# Mutations in a minibinder against a Prevotellaceae DUF4252 protein

A lone phenylalanine sits among the isoleucines, leucines and methionines of the binding site on the target, a DUF4252 domain-containing protein from Prevotellaceae. The site spans strands, helices and loops, and includes several glutamates. All structures and effects on binding described here came from computation, not experiment.

Target sequence: MKRIILTLCMTMIACITAFAQKALFDKYSETDGVSTVYISRNMMRMMGNVRAGNKDISKIASRLDYLKILSCERPSLIPSIKKSAQSIFNQQKYSIVMQVNEGGEHTTIYERHYPNGKNEFTLLAIERNEITIINLLGNISLQDIQGIAGGK

Starting binder sequence: MSLRRALRDFVSDAFETFSEAIEVGPLQRRSRGRRGRRRYRRFLASFRRRRRRLILTARRLDAIRRAAAS

Structure prediction before any mutation:
Amino acid sequence: MKRIILTLCMTMIACITAFAQKALFDKYSETDGVSTVYISRNMMRMMGNVRAGNKDISKIASRLDYLKILSCERPSLIPSIKKSAQSIFNQQKYSIVMQVNEGGEHTTIYERHYPNGKNEFTLLAIERNEITIINLLGNISLQDIQGIAGGK
Amino acid sequence: MSLRRALRDFVSDAFETFSEAIEVGPLQRRSRGRRGRRRYRRFLASFRRRRRRLILTARRLDAIRRAAAS
Repeated sequence: MKRIILTLCMTMIACITAFAQKALFDKYSETDGVSTVYISRNMMRMMGNVRAGNKDISKIASRLDYLKILSCERPSLIPSIKKSAQSIFNQQKYSIVMQVNEGGEHTTIYERHYPNGKNEFTLLAIERNEITIINLLGNISLQDIQGIAGGK
Repeated sequence: MSLRRALRDFVSDAFETFSEAIEVGPLQRRSRGRRGRRRYRRFLASFRRRRRRLILTARRLDAIRRAAAS
């Protein structure tokens, strides 16, 4: 009896936590002044071959479950978007891969490993008049993304 | 511009922006002296241009999505 109640409570807590992890892009998807883009796996297949600079990234793109962006250039909205993003990505399941502050610009890359072997990477770029968040999930590694910049 | 081209441009810009961002920290740490700081500043300028292009392509796709939903 007590073990069943404990299990239901733990399941409910896990569900609430999982919902909060999805909240950022859903919360702002219909907000004026905020641009949101969600590219599904099927939509990535529709675009055909794709290049980033001189590198063909079609295989990397085909390994993504999704690619999402949120961008905002309205200064009045940036503090709330920043706060929401930080509340999600400051959780222990996320690791900081890179963080740089240069003048008034703050750039952070977060990484999360999932039990199914997929990885999530998030770029959070913040300045006074602009915030950009790029989120992607898939069967990809940080080295796959890093190789694009170095791929000659 | 077709929807397929806009999707390719967005995905390309997103990956380029992300890949350049990975290199900002390491490059900042390696950039010593006058020549090193100049190279770093040029890289930052490129990264900022990539980000601006990405924002514009994202805005275009979002506008298409919103118009289709109306």

The 70-residue binder met the target through two helices. Each mutant was made from, and compared with, the best design so far, initially the starting binder. Mutations always refer to the binder.

## E16R, E23P, R51L, R59F

Together, E16R, E23P, R51L and R59F were predicted to impair binding. Helix 1 lost hydrogen bonds from E16 to the target G53 backbone and from E23 to target Q146. Helix 2 lost salt bridges from R51 to target E127 and E130 and from R59 to target E73. The pose shifted, and new nonpolar contacts, including L51 with target I69, apparently did not compensate.

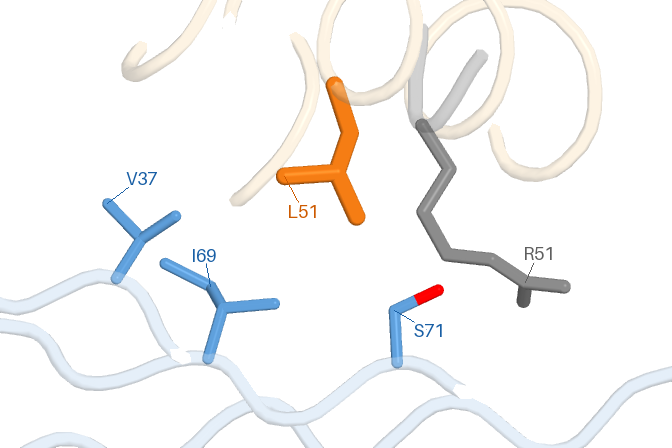
R51L near target V37, I69 and S71, with the old binder overlaid on the new pose (old side chain gray, new orange, target residues blue). Here and below, any dashes link polar atoms that lie close in one sampled model; the description keeps to bonds found in a majority of the models.

## L44Y

L44Y was expected to enhance affinity. In helix 2, leucine had rested against target E102. Tyrosine kept that contact, reached target E105 and hydrogen-bonded to it, suggesting that a hydroxyl-bearing ring suited this acidic patch. Binder R51 also gained a salt bridge to E105. The mutation was carried forward.

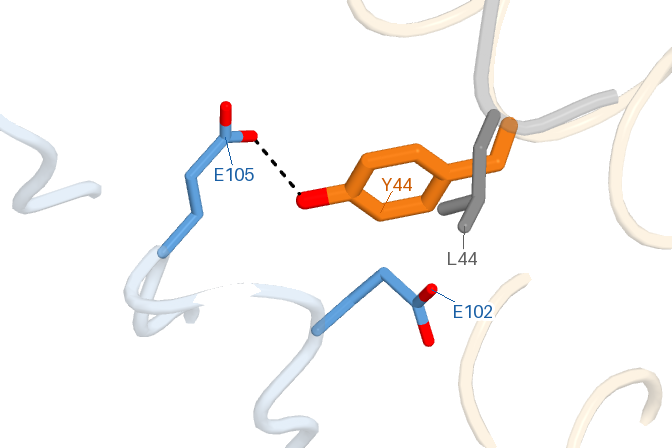
L44Y with target E102 and E105.

## R4Y, Y44F, R52L, I55F

The mutant combining R4Y, Y44F, R52L and I55F was predicted to bind more weakly. Y4 added contact with target M46, L52 only grazed target E73, and F55 traded target E130 for E73. F44 lacked the hydroxyl that had bonded to target E105, and binder R51 and R59 each lost a salt bridge. These polar losses may have outweighed the added packing.

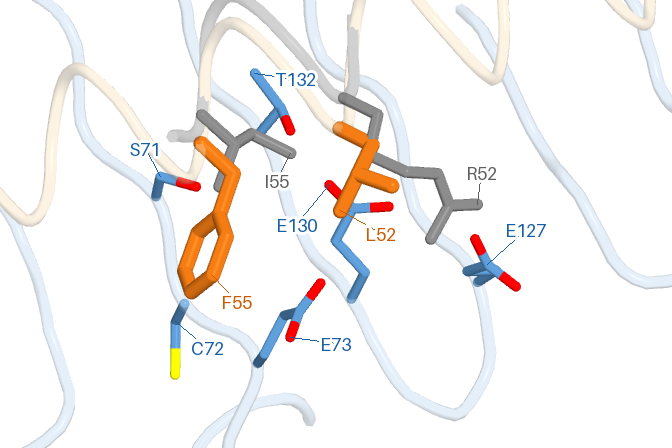
I55F and R52L near target S71, E73, E127 and E130.

## R48A

R48A was predicted to be neutral and was not kept. Alanine gave up this helix 2 position's salt bridge to target E105. The pairing seemed dispensable, perhaps because binder Y44 and R51 also engaged that glutamate.

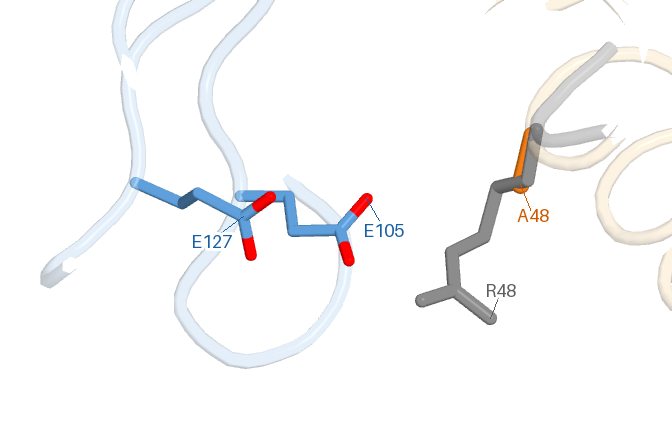
R48A near target E105 and E127.

## F18E

F18E was computed to be strongly unfavorable. From helix 1, phenylalanine had filled a hydrophobic pocket formed by target I109, F121, T122, L123, I134, L136 and I145. Glutamate made no lasting contact, and the pose shifted. Burying a carboxylate among such residues is costly, which probably explained the displacement.

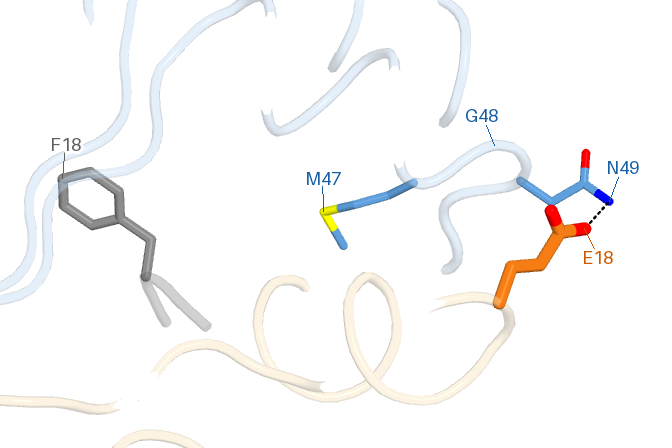
F18E near target M47, G48 and N49, with the old binder overlaid on the new pose.

## E23L, G25Q, Y40I, R52K

Combining E23L, G25Q, Y40I and R52K was expected to reduce affinity. L23 and Q25 gained contacts with target A149 and M98, respectively, while position 52 remained unengaged. I40 still touched target E102 but could not reproduce tyrosine's hydrogen bond. Binder S19 and Q28 also lost bonds to the target backbone, so no single cause could be assigned.

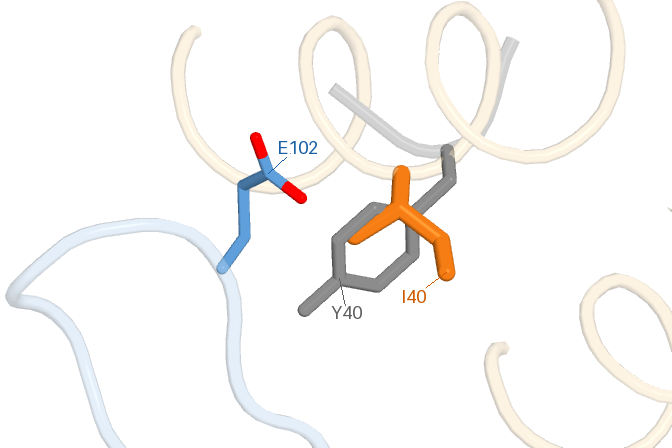
Y40I beside target E102, with the old binder overlaid on the new pose.

## R8K

R8K left predicted binding essentially unchanged and was not adopted. Lysine preserved the helix 1 hydrogen bond to the target M47 backbone and added one to that of N49. Either long, basic side chain appeared able to serve as the donor.

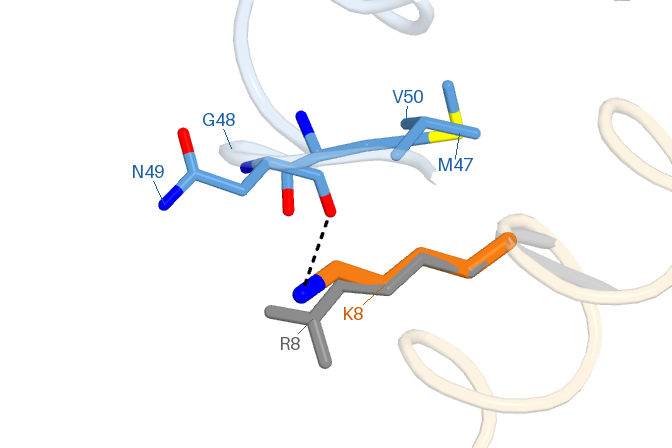
R8K with target M47, G48, N49 and V50.

## S19D, I22L, R59K, D62R

S19D, I22L, R59K and D62R were jointly predicted to be beneficial. In helix 1, D19 kept a hydrogen bond to the target A149 backbone but leaned against Q146 instead of I145 and I148. L22 retained the hydrophobic contacts with target I109, L142 and I145. In helix 2, K59 preserved the salt bridge to target E73 and added contact with S35, while R62 largely withdrew from target S35 and T36.

Binder L7, F43 and F47 gained packing against target I39, K152 and T107, respectively, which may have helped. No mutation could be credited individually, and all four were carried forward.

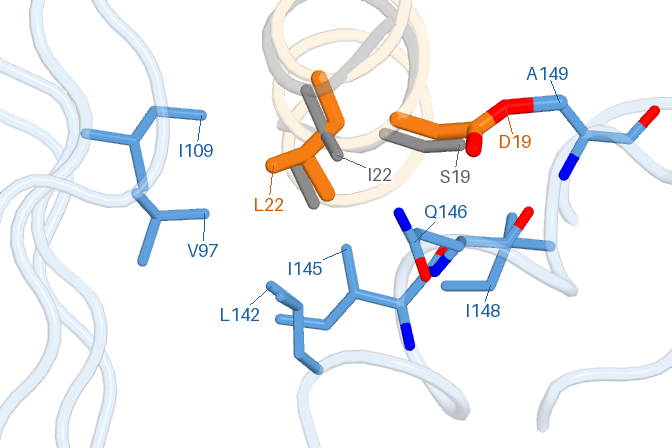
S19D and I22L near target I109, L142, I145, Q146 and A149.

## R52L

Alone, R52L was computed to have no appreciable effect and was not retained. Arginine had only brushed target E127 and E130, and leucine found no steady partner, consistent with a peripheral position on helix 2.

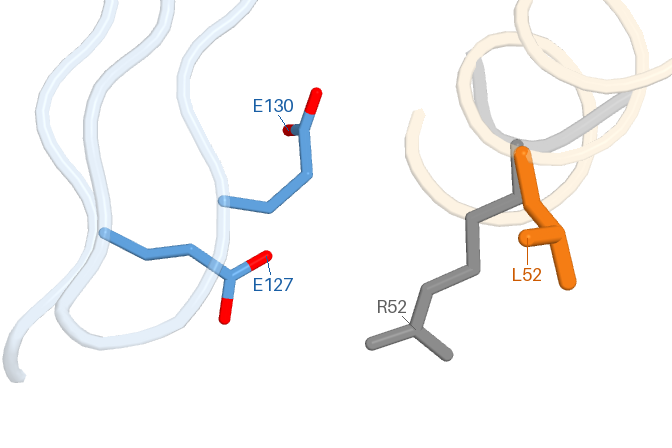
R52L near target E127 and E130.

## F15W, A21V, L22V, A58V

The set F15W, A21V, L22V and A58V was computed to be unfavorable. W15 reached target A52, D144 and I145 but left L64 and I148. V21 gained packing, including against target L123, and V58 stayed on target I69. The shorter V22 touched only target Q146, abandoning I109, L142 and I145, while binder D19 and Q28 each lost a hydrogen bond. Added bulk apparently did not offset these losses.

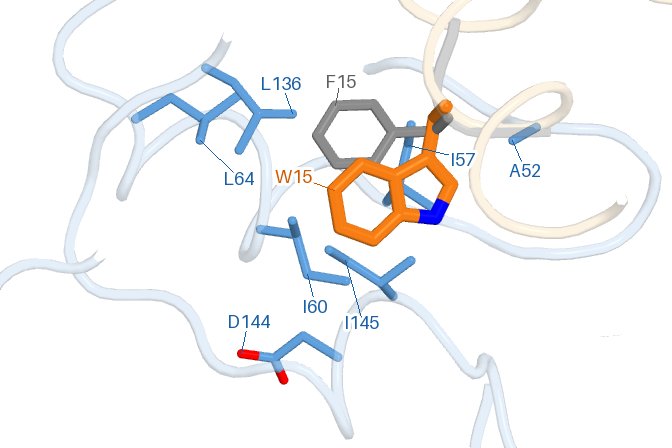
F15W among target A52, I57, I60, L64, L136 and I145.

## F18Q

F18Q was predicted to impair binding severely. The mutant could not be placed reliably on the target, so its contacts were unknown. Since glutamine is uncharged, the result suggested that polarity, and not only glutamate's charge, was poorly tolerated in the pocket around target F121.

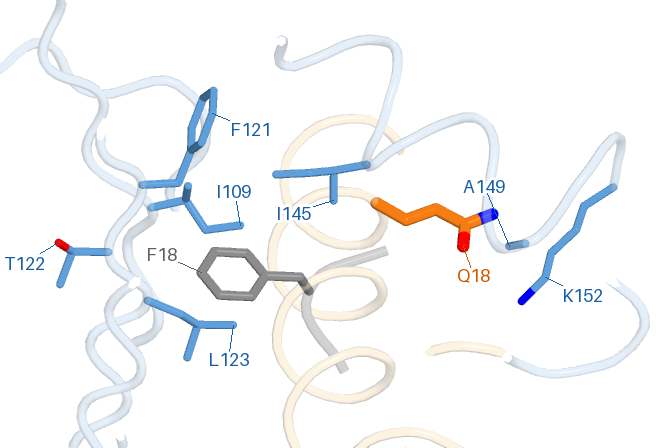
F18Q near target I109, F121, L123 and I145, with the mutant overlaid on the earlier design's pose.

## R65K

R65K was predicted to be neutral. Late in helix 2, lysine maintained arginine's hydrogen bond to the target Y38 backbone and added contact with M43. The two donors seemed interchangeable, and arginine stayed.

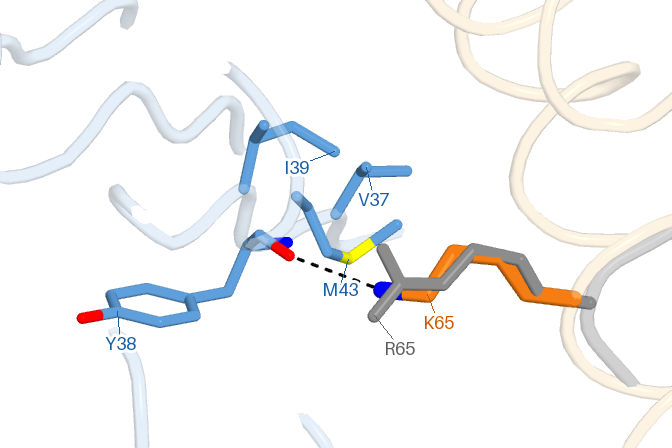
R65K with target V37, Y38, I39 and M43.

## F18H, A21P, Y40P, I55V

A mutant carrying F18H, A21P, Y40P and I55V was predicted to bind far more weakly. No dependable model of the complex emerged. Histidine put a polar ring at the pocket position, prolines could have disrupted both helices, and valine shortened a side chain that had met target S71 and E130. Their contributions could not be separated.

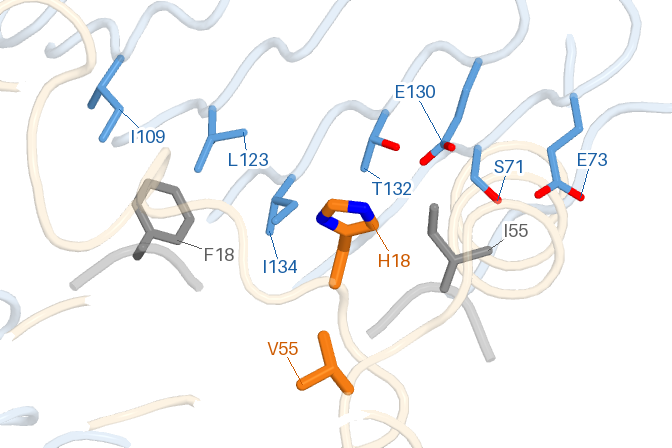
F18H and I55V near target S71, I109, L123, E130 and I134, with the mutant overlaid on the earlier design's pose.

## R4P, F10V, F18M, R48K

Together, R4P, F10V, F18M and R48K were expected to leave affinity about the same, and they were not kept. M18 still occupied the pocket, touching target F121, L123, I134 and I145, which suggested that a large nonpolar side chain could work without a ring. V10 retained only target I39, losing V37, L67 and I69. P4 stayed against target M47, and K48 preserved the salt bridge to target E105. Opposing effects could have cancelled.

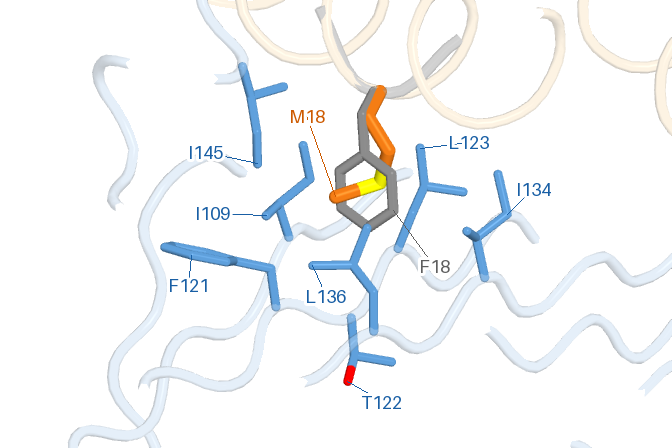
F18M among target I109, F121, L123, I134, L136 and I145.

## L7M

L7M made no clear difference to predicted affinity, and leucine was retained. Near the start of helix 1, methionine contacted the same target residues, I39, M43 and M47, as might be expected of a similarly sized hydrophobic side chain.

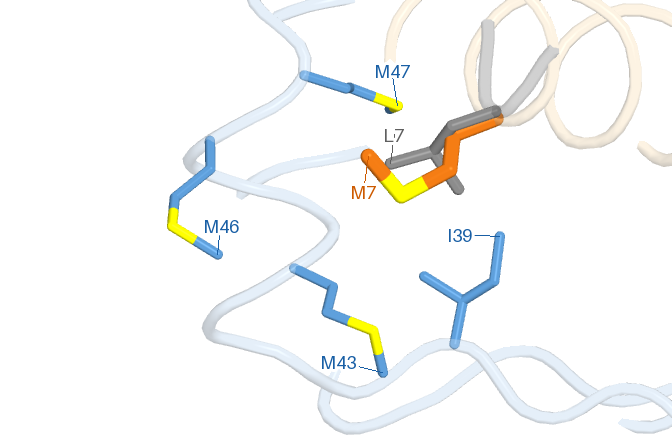
L7M with target I39, M43, M46 and M47.

## V11I, D19A, R51I, L61S

In combination, V11I, D19A, R51I and L61S were predicted to be strongly deleterious. I11 moved from target M47 and L67 to I39 and V50. A19 lay against the target helix but lost the hydrogen bond to A149. I51 forfeited the salt bridges to target E127 and E130, and the small, polar S61 lost contact with target V37 and I39. The pose shifted and binder Q28 lost its hydrogen bonds, so the damage may have been cumulative.

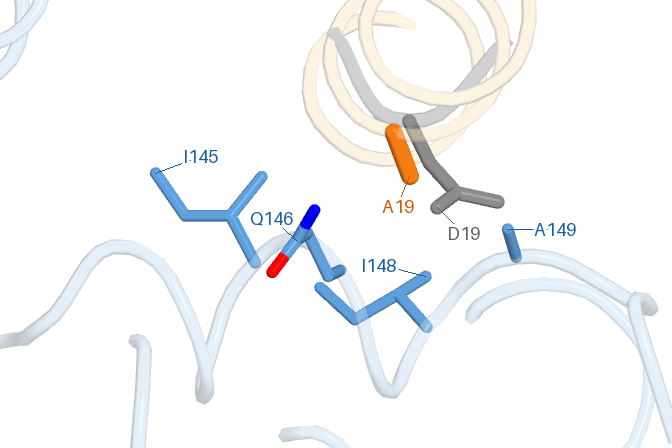
D19A with target I145, Q146, I148 and A149.

## Final design

The best design overall carried S19D, I22L, L44Y, R59K and D62R. It was predicted to bind more tightly than the starting binder, with a confidently modelled interface.

Final binder sequence: MSLRRALRDFVSDAFETFDEALEVGPLQRRSRGRRGRRRYRRFYASFRRRRRRLILTAKRLRAIRRAAAS

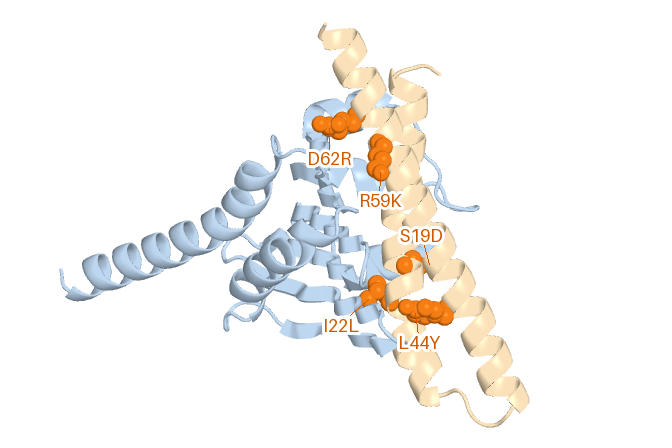
The final complex, with the target pale blue, the binder pale orange and side chains that differ from the start as orange spheres.

## What the predictions favor

The predictions favored a hydrophobic face on helix 1, centered on a large nonpolar residue at position 18 in the target F121 pocket. Phenylalanine served there, and methionine was tolerated in one combination. Binder L7, F10, V11, F15 and L22 extended this face, and L61 in helix 2 covered target V37 and I39.

At the target's glutamates, the models favored polar partners: Y44 for E105, Q28 and Y40 for E102, R51 for E127 and E130, and a basic residue at 59 for E73. Only the benefit of Y44 was isolated. Binder positions 8 and 65 accepted arginine or lysine as donors to the target backbone, while 48 and 52 tolerated loss of their charge.

The clearest thing to avoid was a charged or polar residue at position 18. With less certainty, since these mutations came in groups, the predictions also argued against nonpolar replacements for Y40 or R51, shrinking L22 or L61, and prolines in the middle of either helix.